Engineer: The target is phosphoenolpyruvate--glycerone phosphotransferase from Bacillota.

Target sequence: MGFQLSSKDYAEYIKLAAAKIHENGDYVTALDSATGDGDHWSNINMGFEKLVEAIPELEAMNLFDEFKKIGMIMMSVIGGSSGVLYGSAYIGAAKVLKNRDIIENQDMCNILEAMLEAIMARGNAQPGFKTMIDSLHPAVECYKDCIAKGLSEKKTLSLVKSAAVDGAQSTAAMEAVRGRACYQSNKGIGHLDPGAVTMSYQIETLMDYIAARL

Starting nanobody, numbered sequentially: QVQLVESGGGLVQAGGSLRLSCAASRRTFGTYAMAWFRQAPGKEREFVAKIFTGGVLITYGDSVKGRFTISRDNAEYLVYLQMDSLKPEDTAVYYCAAGHGYSFDDSEDVFDYWGQGTQVTVSS

Here is the predicted structure of the unmutated complex.
């Protein structure tokens, strides 16, 4: 008997993720200004504000339709490549949820993996490129390992959270392959990738949300 | 090329503590997961602890959980192993190792670079 998340639970998580992103705006913008345009936070925050406005509609949907709607909102509202990548992630993850009324532990692992696969394919990017993937990939690898070892859900969620945060922190040592940073002489070394940081906020908030409901 | 040099080994009484250090000479140190292994006489090399590239995710071998602490200083290219509540069974040569970032396989085969080892002896 493990955790079970409904579409209403996922919509509640979205509200918490939006709050986490909103409250860290100055920090994320400072990271982005070191190596980029300084607009990553405002783009992501705008997308999450629109998701929060949609919560009454989202929570009334089944999980499959909810994830598709989240993906469509993010794709239409978040400018640039981030909108396409987050949109593709949620649309890809929706496929995991066909005929599912709840998200359980294995479903959550499959959702995150589908998101990773969609982002990698759409962005033509790989782990180590200094992007949002560098938070999500460690989380997915960790989740798969925890399930394979039969670890408790409580331990699994804690480790996956730590892997996402570790991955974001590791971007400071990476050379950028994409974006404005790859044209700097140091290719962004010494600076955290703001996209990896905002991805880690989402994963951290999700893991904490589920853990509080065990 | 990555060179790893361990230090801090020695003789200690049971119940005591030691701190091992591993110095790396490579600027890309922060892109490696760092681990400690140990090998007692007549035994196979045993996984002790790993700290991942970001310094947040850490795993331990079952025999050392709660007694040993791994940490890293990426700015100084150092990895530490704080060993507390030492037992005679902890007597071994301790090796520092470096490998690719987010492998959760703790076998020695996934680690590309190794130090020469430092002897730890715990007397009863």
């Amino acid at each position: 008997m493990g955790f079970q998340l409904s579409s209403k639970d996922y919509a509640e998580y979205i509200k918490l993720a939006a709050a986490k992103i909103h409250e860290n705006g100055d920090y994320v913008t400072a990271l982005d200004s070191a190596t980029g345009d300084g607009d990553h936070w405002s783009n992501i925050n705008m997308g999450f504000e629109k998701l929060v406005e949609a919560i009454p509609e989202l929570e009334a949907m089944n999980l499959f339709d909810e994830f598709k709607k989240i993906g469509m909102i993010m794709m239409s509202v978040i400018g640039g490549s981030s909108g396409v990548l987050y949109g593709s992630a949620y649309i890809g993850a929706a496929k995991v949820l066909k005929n599912r009324d709840i998200i359980e532990n294995q479903d959550m692992c499959n959702i995150l993996e589908a998101m990773l696969e969609a982002i990698m394919a759409r962005g033509n990017a790989q782990p180590g490129f200094k992007t949002m993937i560098d938070s999500l990939h460690p989380a997915v690898e960790c989740y798969k390992d925890c399930i394979a070892k039969g670890l408790s859900e409580k331990k699994t969620l804690s480790l996956v959270k730590s892997a996402a945060v570790d991955g974001a922190q590791s971007t400071a040592a990476m050379e950028a392959v994409r974006g404005r940073a790859c044209y700097q002489s140091n290719k962004g070394i010494g600076h955290l990738d703001p996209g990896a940081v905002t991805m880690s906020y989402q994963i951290e908030t999700l893991m904490d949300y589920i853990a509080a409901r065990l | 090329q990555v060179q790893l040099v361990e230090s801090g080994g020695g003789l200690v009484q049971a119940g005591g503590s030691l701190r091992l250090s591993c110095a790396a000479s490579r600027r890309t140190f922060g892109t490696y997961a760092m681990a400690w292994f140990r090998q007692a006489p007549g035994k196979e090399r045993e996984f002790v602890a790993k700290i991942f590239t970001g310094g947040v995710l850490i795993t331990y071998g079952d025999s050392v959980k709660g007694r040993f602490t791994i940490s890293r200083d990426n700015a100084e290219y150092l990895v530490y192993l704080q060993m507390d509540s030492l037992k005679p069974e902890d007597t071994a040569v301790y090796y520092c190792a470096a490998g690719h970032g987010y492998s959760f396989d703790d076998s020695e085969d996934v680690f590309d670079y190794w130090g020469q080892g430092t002897q730890v002896t715990v007397s009863s």

Analyst: All structures here are predicted, and every verdict on binding is computed from them rather than measured.

Engineer: The first round is T53L/V56I, in the binder's CDR2. Thr53 grazes target Asp166 and Ser170, while Val56 rests on Ser162, Val165 and Asp166. What happens?

Analyst: The pair is predicted to strengthen binding and becomes the working design. Leu53 settles against target Ser170, and Ile56 trades Ser162 for Gln169 while keeping a backbone hydrogen bond to Asp166. Larger aliphatic side chains probably cover this helix better, though neither edit is isolated.

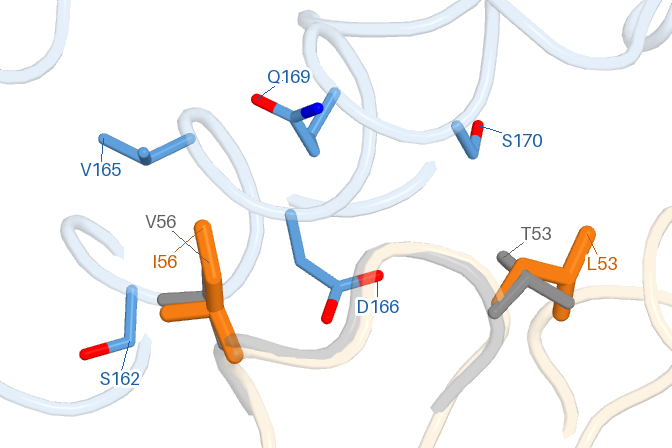
T53L/V56I beside target Ser162, Val165, Asp166, Gln169 and Ser170, with old side chains gray, new ones orange and target residues blue. Here and below, any dashes link polar atoms that lie close in one sampled model; only those that persist from model to model count as bonds in the text.

Engineer: Next is G30H/L53M/L57V. Gly30, in CDR1, skims target Ala173, Leu53 lies on Ser170, and Leu57 meets Ala163 and Asp166.

Analyst: This underperforms the working design in silico. His30 reaches target Ala173 and Met174, but Met53 leaves Ser170 and Val57 swaps Ala163 for Ser162. The binder's Tyr102 also loses its hydrogen bond to the Asp166 backbone, so peripheral gains may come at the center's expense.

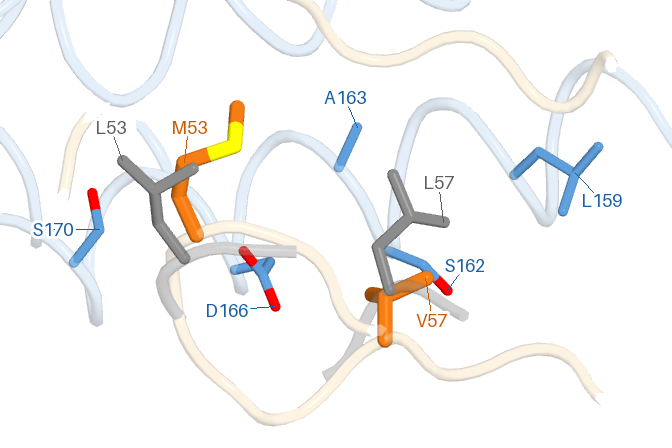
L53M/L57V near target Ser162, Ala163, Asp166 and Ser170.

Engineer: What about Y102L/F104G, in CDR3? Tyr102 sits against target Pro138, Asp166 and Gly167, hydrogen bonding to Asp166 and to the backbone there and at Gly167. Phe104 covers Glu141, Cys142 and Asp145.

Analyst: It is predicted to destabilize the complex severely, and no reliable binding mode emerges. Leucine cannot replace the hydroxyl's hydrogen bonds, and glycine has no side chain to pack, so both losses could matter.

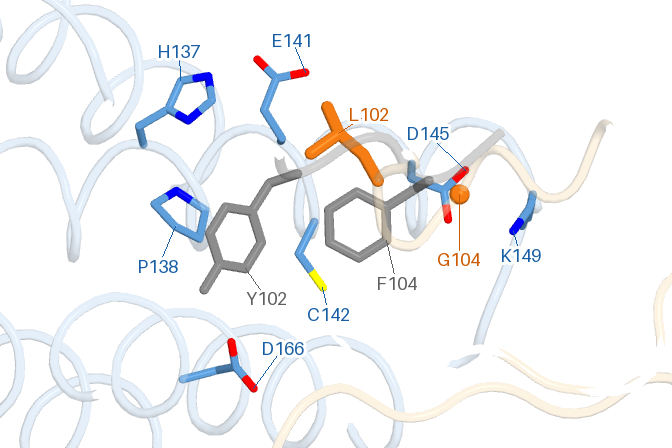
Y102L/F104G overlaid near target Pro138, Cys142, Asp145 and Asp166.

Engineer: And G54H/I56E/Y102L? Gly54 and Ile56 bond to target Asp166 through their backbones, Ile56 also touches Val165 and Gln169, and Tyr102 bridges Pro138 and Asp166.

Analyst: Binding is predicted to be far weaker, with the nanobody's placement uncertain. Besides removing the tyrosine, these edits may crowd position 54 and put a repelling negative charge beside target Asp166.

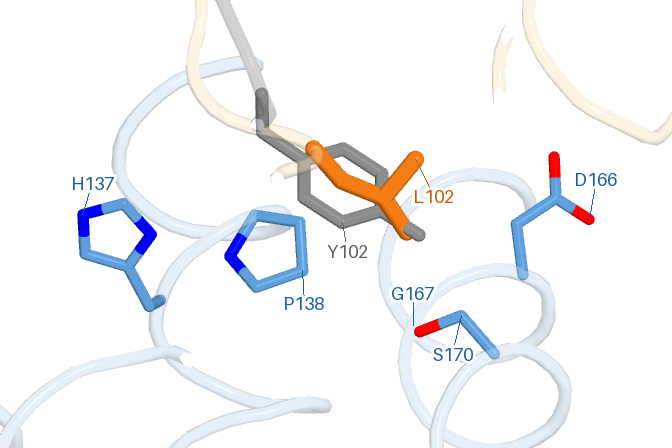
Y102L with target Pro138, Asp166, Gly167 and Ser170.

Engineer: Now Y102L/F104Y, replacing the tyrosine at target Asp166 and the phenylalanine over Glu141, Cys142 and Asp145.

Analyst: This is expected to hurt badly, and the model finds no convincing arrangement. Retaining a ring at 104 apparently cannot offset leucine at 102, although the added hydroxyl might carry its own cost.

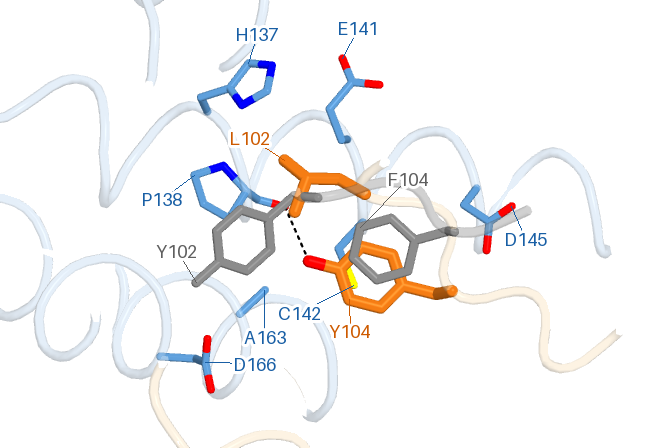
Y102L/F104Y near target Pro138, Glu141, Asp145 and Asp166.

Engineer: How does Y102K/F104L fare? It changes the same rings, on target Pro138 and Asp166 and along Glu141 to Asp145.

Analyst: It underperforms by a wide margin in silico, and the nanobody moves. Lys102 touches only target Pro138, forming no salt bridge with Asp166, while Leu104 packs and backbone-bonds at Asp145. Opposite charge seems a poor substitute for the tyrosine's fit.

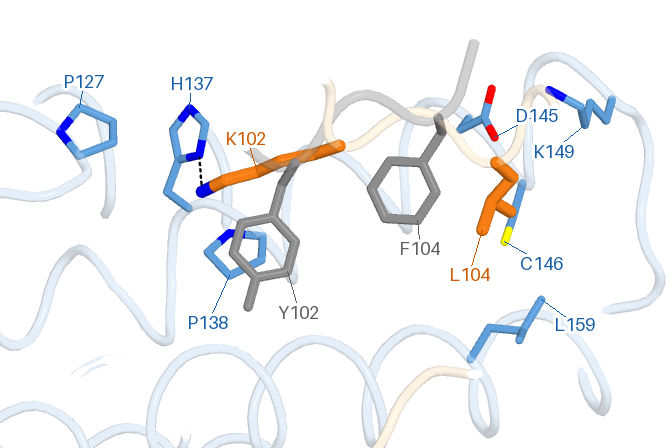
Y102K/F104L among target Pro138, Asp145, Cys146 and Leu159.

Engineer: Then G54A/I58K/F111Y. Gly54 offers target Asp166 only a backbone hydrogen bond, and Ile58 and Phe111 have no lasting target contact.

Analyst: This variant is predicted to bind more tightly and takes over as the working design. Ala54 keeps the bond and nestles against target Asp166, Gln169 and Ser170, while Ile56 regains Ser162. Lys58 only brushes Leu159, and Tyr111 stays clear. A methyl group filling a small gap is the likeliest explanation, though the other edits may contribute.

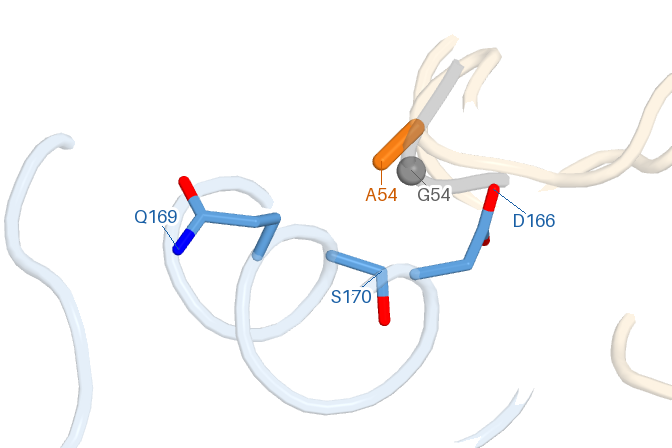
G54A beside target Asp166, Gln169 and Ser170.

Engineer: What of T31A/Y102W/F104R? Thr31, in CDR1, touches target Ala173, Tyr102 bonds to Asp166 and Gly167, and Phe104 lies by Glu141 and Asp145.

Analyst: Together they are predicted to weaken binding sharply, leaving no dependable pose. Tryptophan is bulkier than tyrosine and lacks its hydroxyl, which may spoil the fit. Arginine near the target's acids brings no apparent rescue, and the effect of trimming Thr31 cannot be separated.

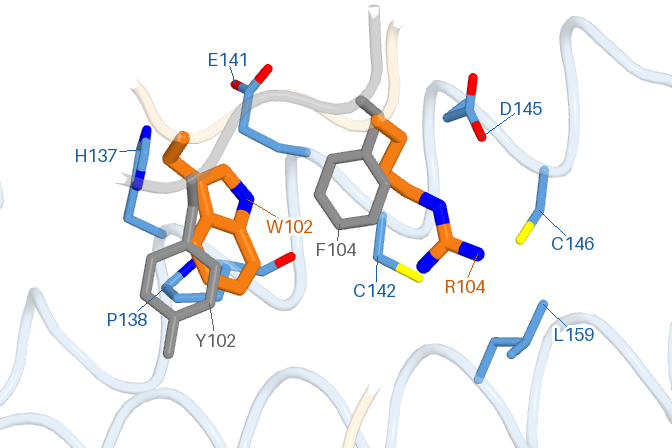
Y102W/F104R overlaid near target Pro138, Glu141, Cys142 and Asp145.

Engineer: Consider L53R/F104P. Leu53 rests on target Ser170, now with a backbone bond to Asp166, and Phe104 covers Cys142 and its acidic neighbors.

Analyst: The complex is predicted to be strongly destabilized, with no trustworthy geometry, even though Tyr102 remains. Proline removes the ring's broad surface and restricts the CDR3 backbone, while arginine may be awkward to accommodate in CDR2. Either could be responsible.

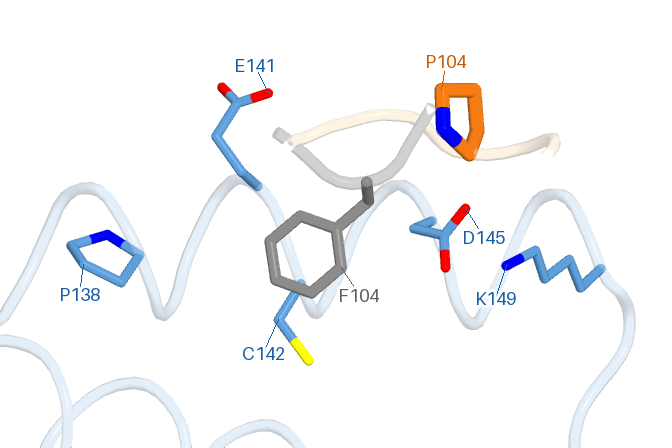
F104P overlaid near target Glu141, Cys142 and Asp145.

Engineer: And A54G/Y102V? Ala54 fits against target Asp166, Gln169 and Ser170, and Tyr102 spans Pro138, Asp166 and Gly167.

Analyst: These are expected to hurt considerably. The binder shifts, Gly54 retains only its backbone bond, and Val102 touches target Pro138 and Glu141 without any hydrogen bond. Other binder contacts with Ala173 and Ser162 disappear, suggesting that these side chains help seat the whole nanobody.

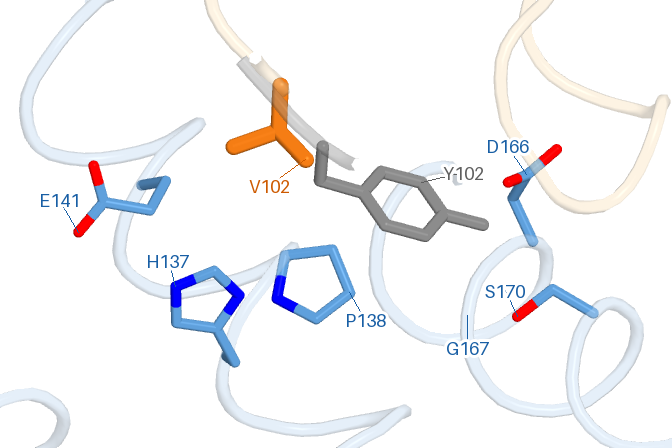
Y102V with target Pro138, Glu141, Asp166 and Gly167.

Engineer: Next comes I56L/Y102F/F104Y. Ile56 touches target Ser162, Val165, Asp166 and Gln169, Tyr102 bonds around Asp166, and Phe104 lies over Cys142.

Analyst: Although chemically conservative, the set is predicted to bind much more weakly. In a displaced pose, Phe102 moves to target Cys142 and Leu159, Tyr104 moves to Leu151 and Lys155, and Leu56 loses Ser162. Without its hydroxyl, the ring at 102 seems to favor a more hydrophobic spot.

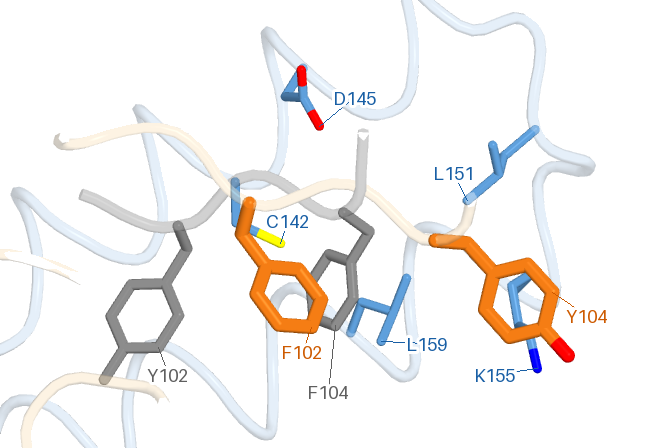
Y102F/F104Y with target Cys142, Leu151, Lys155 and Leu159, the old binder overlaid on the new pose.

Engineer: What about Y102F/F104A, again starting from Tyr102 at target Asp166 and Phe104 along Glu141 to Asp145?

Analyst: It underperforms the working design in silico, though less drastically. The pose changes, and Phe102 again lands on target Cys142 and Leu159. Ala104 meets Asp145, Cys146 and Leu151, while the binder's Phe52 picks up Pro138, Ala163 and Asp166. That substitute packing may soften the loss.

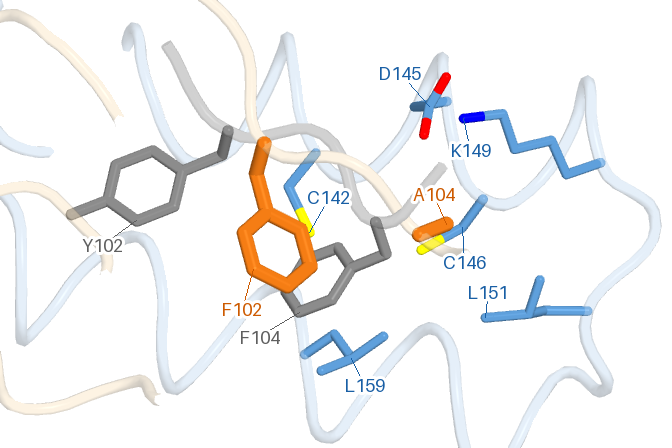
Y102F/F104A with target Cys142, Asp145, Leu151 and Leu159, the old binder overlaid on the new pose.

Engineer: Now A54Q/L57Y. Ala54 sits by target Gln169 and Ser170, Leu57 now lines Leu159, Ser162 and Ala163, and both touch and backbone-bond to Asp166.

Analyst: Predicted binding weakens greatly, and no credible docking remains. Both replacements are larger, so they may push CDR2 off the target helix and break its backbone bonds.

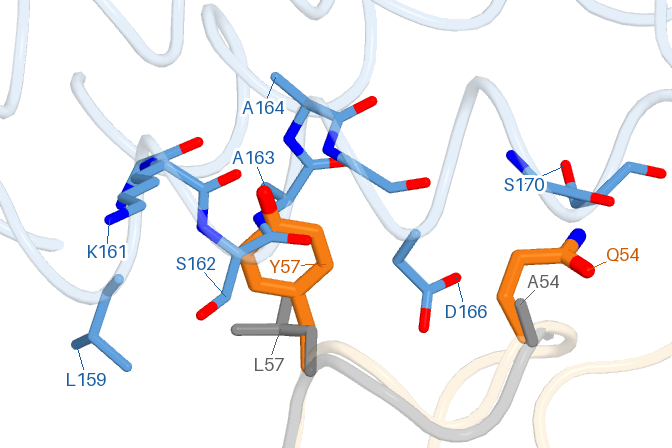
A54Q/L57Y overlaid near target Leu159, Ala163, Asp166 and Ser170.

Engineer: How about G55M/I56T? Both original residues bond to target Asp166 through the backbone, and Ile56 also covers Ser162, Val165 and Gln169.

Analyst: The pair heavily underperforms in silico, and its orientation is unresolved. Glycine allows backbone angles that methionine disfavors, which this turn may need. Threonine also offers less nonpolar surface to target Val165.

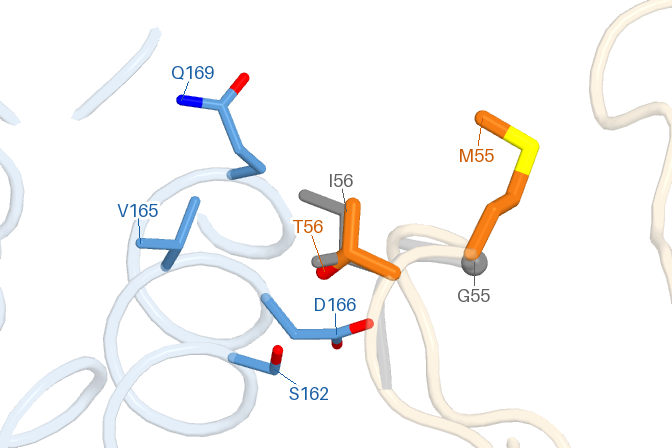
G55M/I56T overlaid near target Ser162, Val165, Asp166 and Gln169.

Engineer: Then G99V/D109G, in CDR3. Neither Gly99 nor Asp109 touches the target consistently.

Analyst: This is expected to help, and it becomes the working design. Val99 and Gly109 make no regular target contact either, so contacts do not explain the gain. A change in the loop's preferred shape is possible but speculative.

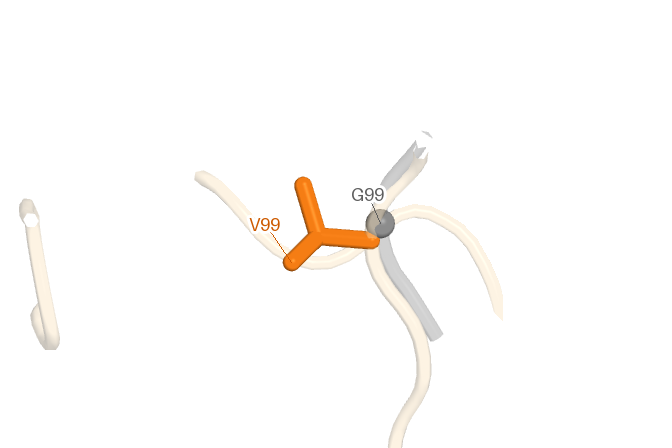
G99V, with no target residue close enough to draw.

Engineer: And L53K/Y102V? Leu53 packs against target Ser170 and backbone-bonds to Asp166. Tyr102 rests on Pro138 and bonds to Asp166, Gly167 and now Ser170.

Analyst: The variant is predicted to bind more weakly. Lys53 preserves the leucine's contacts, but Val102 reaches only target His137 and Pro138. The missing tyrosine hydrogen bonds are the likelier cause.

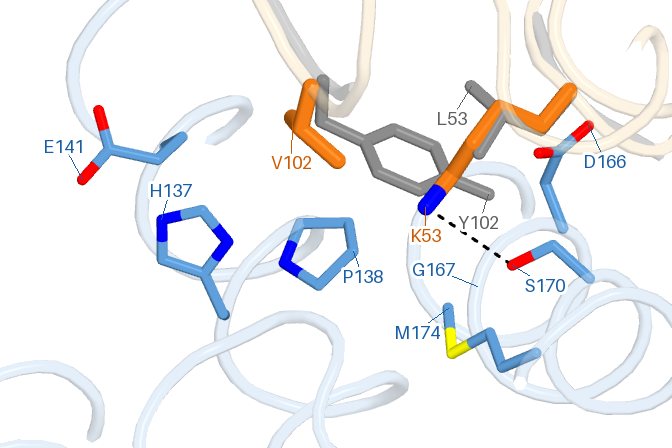
L53K/Y102V near target His137, Pro138, Asp166 and Ser170.

Engineer: What follows from L53T/L57F/Y102H? Leu53 touches target Ser170, Leu57 runs from Leu159 to Asp166, and Tyr102 links Pro138 with Asp166, Gly167 and Ser170.

Analyst: A large destabilization of the complex is predicted. Thr53 exchanges packing on target Ser170 for a side-chain bond to Asp166, and Phe57 adds Cys142, but His102 keeps only Pro138. The CDR2 gains apparently cannot repay the losses.

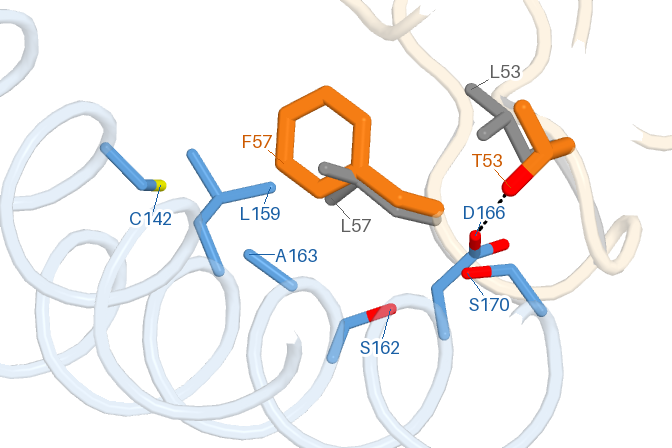
L53T/L57F among target Cys142, Leu159, Asp166 and Ser170.

Engineer: And L57T/Y102H? Leu57 covers target Leu159, Ser162, Ala163 and Asp166, and Tyr102 hydrogen bonds to Asp166, Gly167 and Ser170.

Analyst: This is predicted to weaken binding substantially. Thr57 forms hydrogen bonds with target Ser162 and the Ala163 backbone but packs only on Asp166. His102 touches Pro138 and bonds to Asp166, yet misses Gly167 and Ser170. Histidine is probably too short to copy tyrosine, and the lost leucine packing may add to the cost.

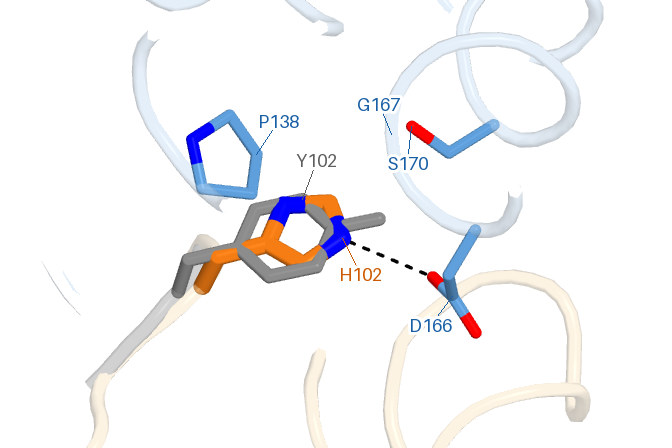
Y102H beside target Pro138, Asp166, Gly167 and Ser170.

Engineer: Which design is best overall?

Analyst: The working design carrying T53L/G54A/V56I/I58K/G99V/D109G/F111Y. It far outperforms the starting nanobody in silico, with a confidently predicted interface.

Final sequence: QVQLVESGGGLVQAGGSLRLSCAASRRTFGTYAMAWFRQAPGKEREFVAKIFLAGILKTYGDSVKGRFTISRDNAEYLVYLQMDSLKPEDTAVYYCAAVHGYSFDDSEGVYDYWGQGTQVTVSS

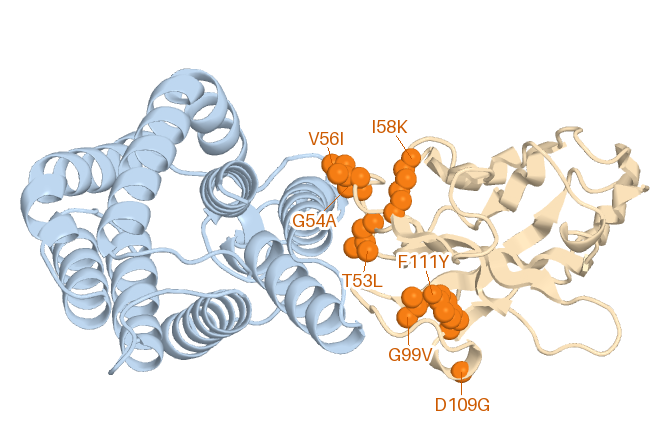
The whole final complex, target pale blue and binder pale orange, with side chains that differ from the start as orange spheres.

Engineer: So what does this target want from a binder?

Analyst: The predictions favor a grip centered on target Asp166, with the backbone of binder residues 53 to 57 hydrogen bonding to it. Around that, they favor compact, nonpolar side chains: Leu53 on target Ser170, a small Ala54 by Gln169, a flexible Gly55, Ile56 over Val165, and Leu57 against Leu159 and Ala163. The binder's Thr31 covers target Ala173 at the edge.

In CDR3, they favor Tyr102, whose ring packs on target Pro138 while its hydroxyl can reach Asp166, Gly167 and Ser170, and Phe104 across Glu141, Cys142 and Asp145. Every variant replacing either ring fares worse, though neither is changed alone.

With the same caution about combined edits, the predictions argue against removing that hydroxyl, adding bulk at 54 or 55, placing an acid at 56, or trading leucine's packing at 57 for polar contacts. CDR3 positions away from the target, such as 99 and 109, remain worth varying.